# Shaping a minibinder for an Adlercreutzia nucleotidyltransferase domain-containing protein

A methionine on one of the target's helices offers a flexible, greasy foothold in a site rich in arginines. The target is a nucleotidyltransferase domain-containing protein from Adlercreutzia, possibly a single domain of it, and its partner is an 88-residue minibinder.

Target sequence: MGNCFLAPRWPLGPSGRSRVTLAVSIWSARGGVVENSAIRTPAHPVGISDGLIEELASAIAGRVPGVRELILFGSRADGTYSSDSDLDLFVLVDGYERDRLHTTMACAAAAAAPARRRGLKRDVIAASVGDYRQRRAMAGSVEQEVYLKGVTIYAA

Starting binder: NSSEEKKEKVIDEIMDLLIEIAEANVGDVDPEEMEERLEKIEELARSGNIEKLREEAKEFVKDLFRATSIRGEAIERLDKYIDKLKNQ

In silico complex, binder last:
């Protein structure tokens, strides 16, 4: 029941050829192997296992080009989490292939199976290095929170 | 370059965005429910029912994106496409 190698399986109509079908365009995924040296074990508990960290890194960096860092933010990063807390994940990339929204959606899609296997909801946002540098100076931004309190779990 | 071709292209942009949003939340949603909602949304777009289209499409995005950090950006993009369709 568990593992499925098939394309996304939304059963959208019997024809399977309408644009409503979830046979989305394939973008090139690089091999999903991440170097062990790129994984960063948090110095304090964040409520997710090393195995989940490895799966997130492999899935995201394997699907999205130019991933520089994966950084936890929110309650898991500041230690106020409960077992039901969201997985709040910031993905720092070299640049966007199309735009920030599409990059964020690709990262969120890549994180879906690892998060679901652990019963975790996810909040994923991506930013380019340039946008991160600009926005981390802005009070109230997620980039500022990541800069001040984030916990890096992967660094290319 | 007909008016129908421009309208069809905008409908494609709307539906492609919504399908990509659904994929980003795969595993969090009931696939049969999503299929029914997407088919309804496409029907509304093709029939020119702009007010209902906007309502249904935005609710779809709100129901799918539990994380609010990107939801507003998705809705803003969707509104722009629907405005394009309205102006066809």
């Amino acid at each position: 029941m568990g593992n499925c190698f098939l394309a996304p399986r939304w059963p959208l109509g019997p024809s399977g050829r309408s644009r409503v079908t979830l046979a989305v365009s394939i973008w090139s995924a690089r091999g999903g192997v991440v170097e062990n040296s790129a994984i960063r074990t948090p110095a304090h508990p964040v409520g997710i296992s090393d195995g989940l960290i490895e799966e997130l890194a492999s899935a995201i960096a394997g699907r999205v080009p130019g991933v520089r860092e994966l950084i936890l933010f929110g309650s898991r990063a500041d230690g106020t989490y409960s077992s039901d807390s969201d997985l709040d994940l910031f993905v720092l990339v070299d640049g966007y292939e199309r735009d920030r929204l599409h990059t964020t959606m690709a990262c969120a899609a890549a994180a879906a199976a690892p998060a679901r296997r652990r019963g975790l909801k996810r909040d994923v946002i991506a930013a380019s290095v340039g946008d991160y540098r600009q926005r981390r100076a802005m009070a109230g931004s997620v980039e500022q929170e990541v800069y001040l309190k984030g916990v890096t779990i992967y660094a290319a | 370059n007909s008016s129908e071709e421009k309208k069809e292209k905008v409908i494609d942009e709307i539906m492609d965005l919504l399908i990509e949003i659904a994929e980003a939340n795969v595993g969090d949603v009931d696939p049969e429910e999503m299929e029914e909602r997407l088919e309804k949304i496409e029907e509304l777009a093709r029939s020119g029912n702009i007010e209902k289209l906007r309502e249904e499409a935005k609710e779809f995005v709100k129901d799918l994106f539990r994380a609010t950090s990107i939801r507003g950006e998705a809705i803003e993009r969707l509104d722009k496409y629907i405005d394009k369709l309205k102006n066809q």

Every structure here is predicted, and every verdict on binding is computed from those models rather than measured. Each variant is built on and compared with the reference, the best design so far. Mutated positions are the binder's, while residues written like M105 are the target's unless marked otherwise.

## Binder helix 1 and its neighbours

Q: What follows from D to T at position 12 and A to E at position 24? The aspartate forms a salt bridge with R19; the alanine rests on M105, its backbone hydrogen-bonded to R122.

A: The pair is predicted to be harmful. The binder shifts, losing both polar links and binder E73's salt bridge with R100. Glutamate still meets M105 but may be too large or charged there.

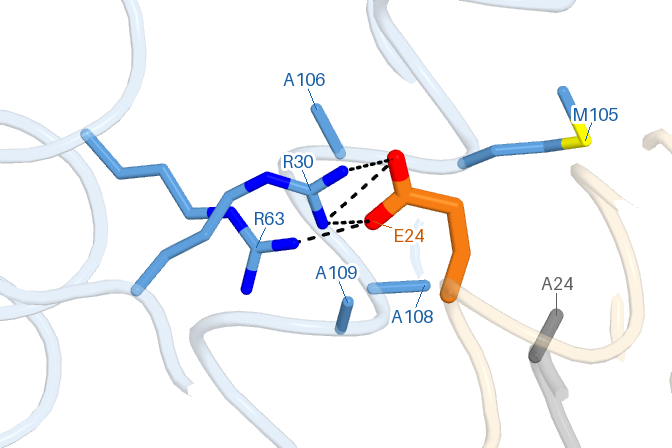
A to E at position 24 near M105, A108 and A109, with the old side chain gray, the new one orange and target residues blue. Each close-up shows one of several predicted models, with close polar atoms joined by dashes; some don't hold up in repeat predictions, and the text doesn't count them.

Q: What about I to K at position 21 and R to E at position 66? The isoleucine grazes M105, and the arginine sits near the similarly charged K121.

A: This is predicted to be very harmful, and no reliable binding pose emerges. Charge beside M105 may be costly, but neither mutation is isolated.

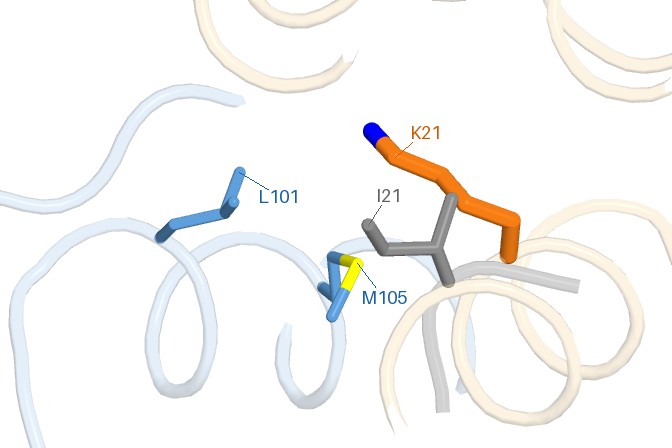
I to K at position 21, beside target L101 and M105.

Q: How do M to D at position 15 and E to W at position 42 fare? The methionine brushes R19; the glutamate has no lasting contact.

A: They are predicted to be harmless, and the reference stays. In a shifted pose, aspartate pairs with R19 and tryptophan lies against P14. These contacts may only repay the cost of displacing water.

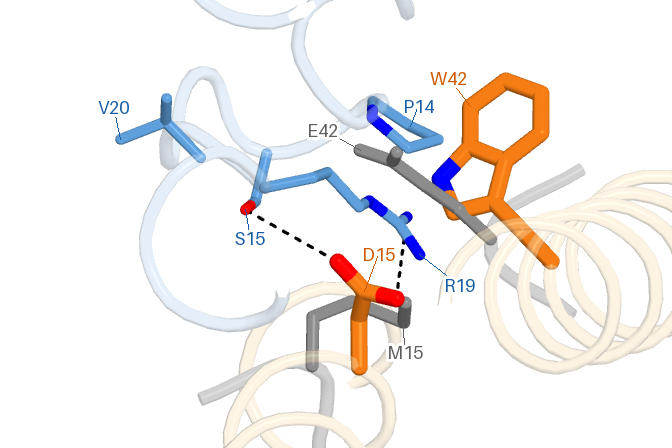
M to D at position 15 and E to W at position 42, near target P14 and R19.

Q: Do E to K at position 42 and R to K at position 46 matter? Neither original residue steadily touches the target.

A: The predicted effect is neutral. Although the pose moves, neither lysine engages the target, which probably explains the indifference.

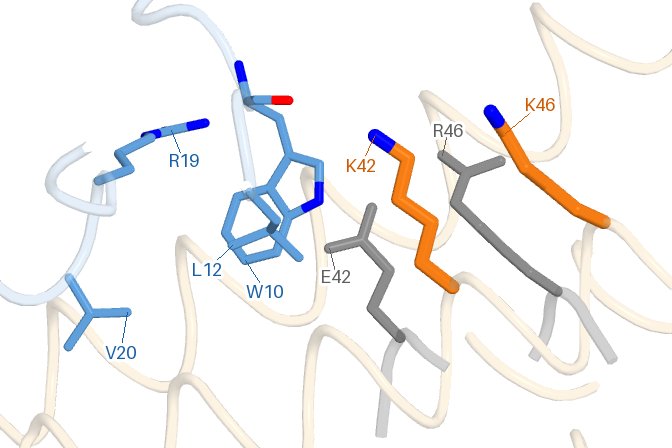
E to K at position 42 and R to K at position 46, with target W10 and R19.

Q: What comes of I to F at position 19 and D to N at position 28? The isoleucine contacts R19 and V20; the aspartate pairs with R122.

A: This variant is predicted to be helpful and becomes the reference. Phenylalanine lies against R19, while asparagine touches K121 and hydrogen-bonds to R122's backbone. In the adjusted pose, binder V26's backbone also bonds to R122. A better-seated loop may contribute, though the mutations share the credit.

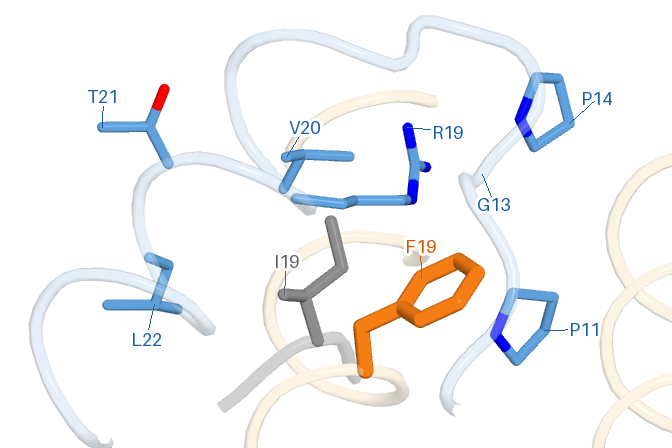
I to F at position 19, near target R19 and V20.

## Around the target helix bearing M105

Q: What happens with A to G at position 24 and E to D at position 73? The alanine meets M105 and R122; the glutamate pairs with R100 and touches L101.

A: Shortening both is predicted to be harmless, but is not carried forward. Glycine keeps the backbone bond to R122, while aspartate loses touch with the target, suggesting that the R100 salt bridge is dispensable.

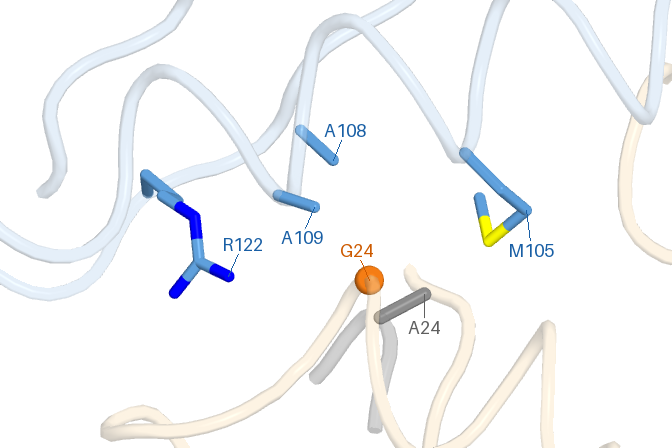
A to G at position 24, with target M105 and R122.

Q: And A to W at position 22 with S to Y at position 69? The alanine has no stable partner; the serine hydrogen-bonds to R100.

A: Predicted binding hardly changes. Tryptophan skims L12 and tyrosine leans on R100 as the pose shifts, perhaps trading one modest interaction for another.

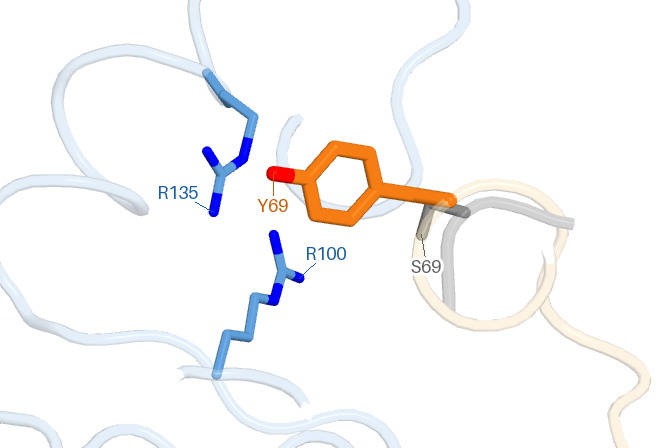
S to Y at position 69, near target R100 and R135.

Q: Where do A to W at position 74 and R to N at position 77 lead? Both originals touch L101, and the arginine also pairs with D99 and hydrogen-bonds to H102.

A: The combination is predicted to be severely harmful, leaving no dependable pose. Tryptophan may crowd L101, and asparagine lacks arginine's reach and charge; either could be responsible.

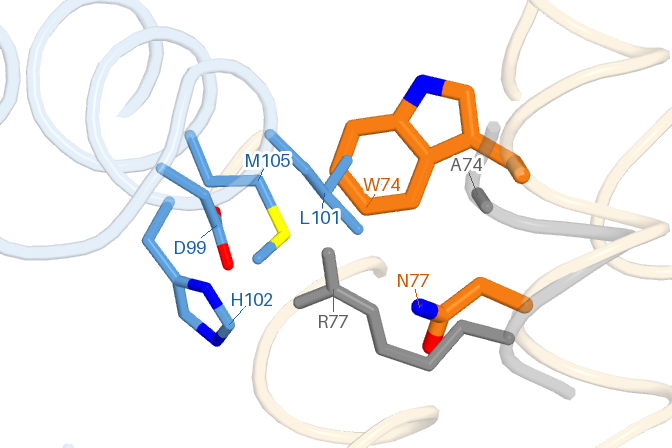
A to W at position 74 and R to N at position 77, overlaid on the reference pose near target D99, L101 and H102.

Q: What do L to F at position 17 and I to V at position 21 do? The leucine makes no consistent contact; the isoleucine rests on M105.

A: Together they are predicted to be helpful, and both are kept. Phenylalanine reaches L101 and M105, while valine only grazes M105. The ring plausibly covers this hydrophobic patch more fully.

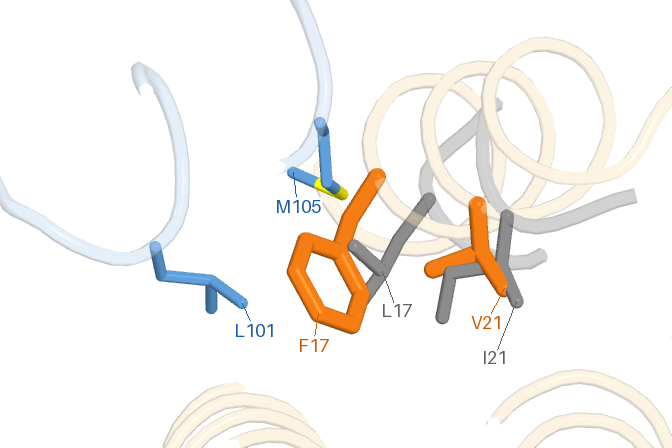
L to F at position 17 and I to V at position 21, beside target L101 and M105.

Q: How about A to F at position 22 and I to A at position 70? The alanine now touches L22; the isoleucine contacts R100, T104 and I125.

A: The exchange is predicted to be harmless, leaving the reference unchanged. The binder shifts, phenylalanine meets V20, and alanine just brushes L101 and T104. New packing, including binder T68 against D123, may offset the loss.

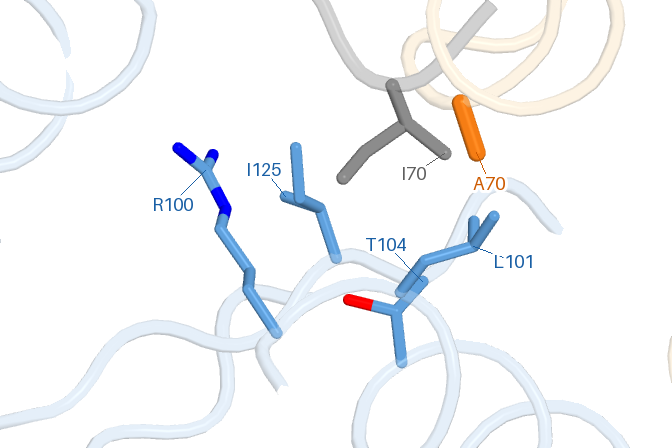
I to A at position 70, among target R100, L101, T104 and I125.

## The target strand and nearby helices

Q: What results from D to E at position 16 and A to S at position 67? The aspartate has no regular partner; the alanine lightly touches I125.

A: The pair is predicted to be helpful and enters the reference. Serine settles against I125, while glutamate remains unengaged. Binder F19 gains contact with A23 and binder S69 bonds to R100, though binder E20's salt bridge with R98 disappears. The contacts offer no clear explanation.

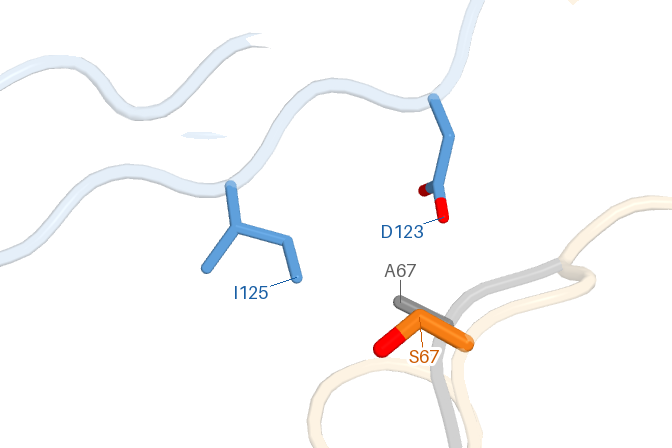
A to S at position 67, near target D123 and I125.

Q: What of A to Q at position 24 and P to A at position 31? The original alanine contacts M105 and R122; the proline holds no steady contact.

A: A harmful effect is predicted. Glutamine keeps both contacts and adds A108, and the new alanine grazes F5, but the binder moves and its F19 leaves A23. Alongside the glutamate and glycine variants, this suggests that position 24 prefers small residues.

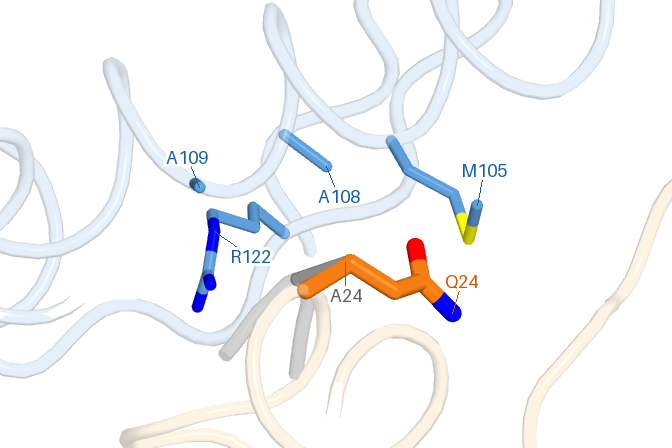
A to Q at position 24, with target M105, A108 and R122.

Q: How does the binder take F to W at position 17 and S to Y at position 67? The phenylalanine covers L101 and M105; the serine meets I125.

A: Enlarging both is predicted to be harmful. Tryptophan retains only L101, while tyrosine reaches F73, D123 and V142 and hydrogen-bonds to D88. Binder E20 also loses M105, so the added bulk may disturb the fit around that methionine.

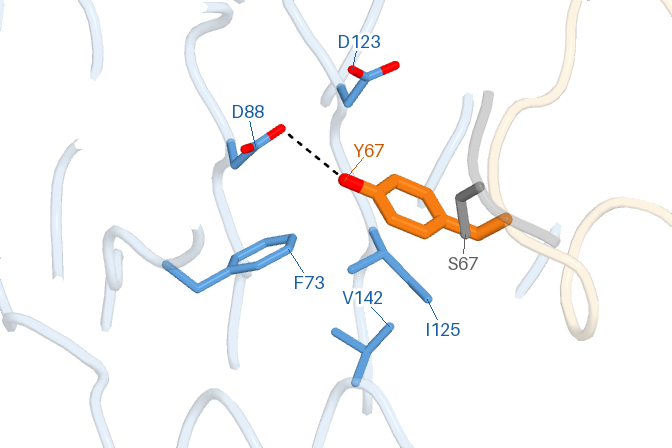
S to Y at position 67, among target F73, D88, D123 and V142.

Q: What follows N to S at position 28 and S to T at position 69? The asparagine engages K121 and R122's backbone; the serine bonds to R100.

A: These mutations are predicted to be harmful. The pose shifts, the new serine loses contact, and threonine lies against I125. The missing hydrogen bonds are a likely cause, though the earlier tyrosine variant tolerates losing the one to R100.

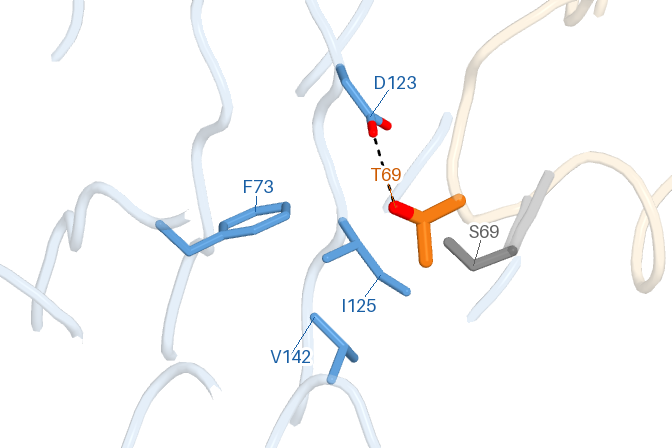
S to T at position 69 near target D123 and I125, with the reference overlaid on the new pose.

## The target helix bearing V20 and W27

Q: What happens with V to I at position 26, P to E at position 31 and R to Q at position 37? Only the valine has a steady contact, a backbone bond to R122.

A: The trio is predicted to be helpful and becomes the reference. Isoleucine keeps that bond and adds packing against V20 and V24, glutamate hydrogen-bonds to T21, and glutamine stays free. A closer fit along this helix is the likely benefit.

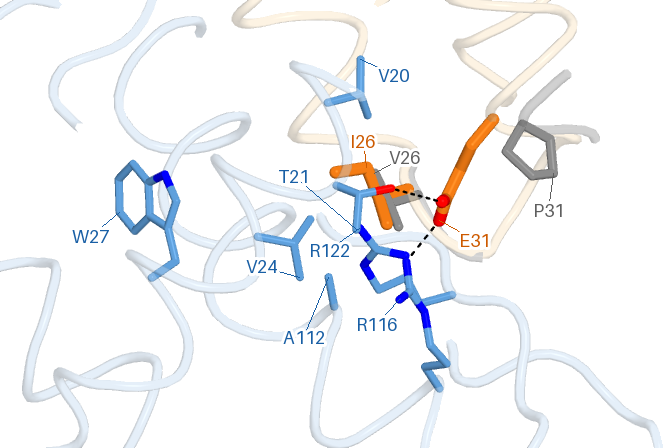
V to I at position 26 and P to E at position 31, near target V20, T21, V24 and R122.

Q: And E to I at position 23 with E to Q at position 42? The first glutamate rests on A23; the second brushes R19.

A: This variant is predicted to be harmful and is set aside. In a shifted pose, isoleucine contacts A23 and W27, and glutamine meets W10. These added contacts do not explain the decline.

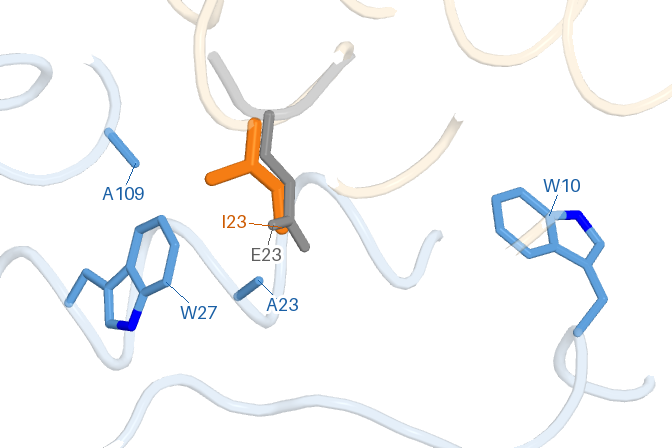
E to I at position 23, near target A23 and W27.

## The whole interface

The best design, predicted to bind far better than the start, carries the new binder residues E16, F17, F19, V21, I26, N28, E31, Q37 and S67.

Final binder: NSSEEKKEKVIDEIMEFLFEVAEANIGNVDEEEMEEQLEKIEELARSGNIEKLREEAKEFVKDLFRSTSIRGEAIERLDKYIDKLKNQ

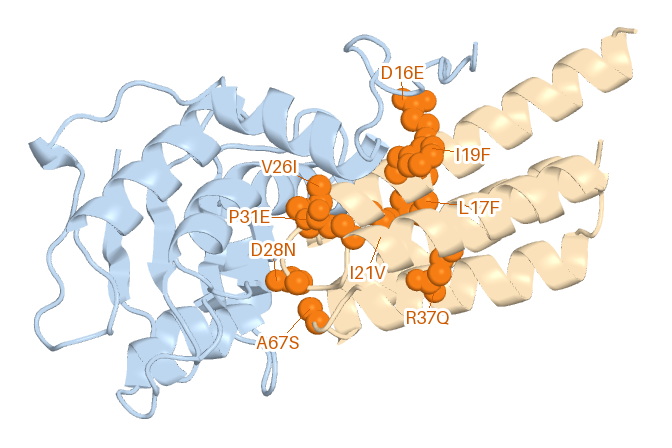
The final complex, with the target pale blue, the binder pale orange and side chains changed from the start as orange spheres.

The predictions favor hydrophobic cover over L101 and M105, with phenylalanine at binder position 17, an aliphatic residue at 21 and a small one at 24. Along the target strand, they favor asparagine at 28, backbone bonds from 24 and 26 to R122, and a compact serine at 67. Around R19 to V24, they favor phenylalanine at 19, isoleucine at 26 and a hydrogen-bonding glutamate at 31. Alanine at 74 and arginine at 77 appear worth preserving beside L101 and D99.

Because the mutations come in groups, these preferences are inferences. The models argue against long side chains at 24, the largest rings at 17, 67 or 74, and lysine at 21 combined with glutamate at 66. Extra contacts alone do not ensure better predicted binding.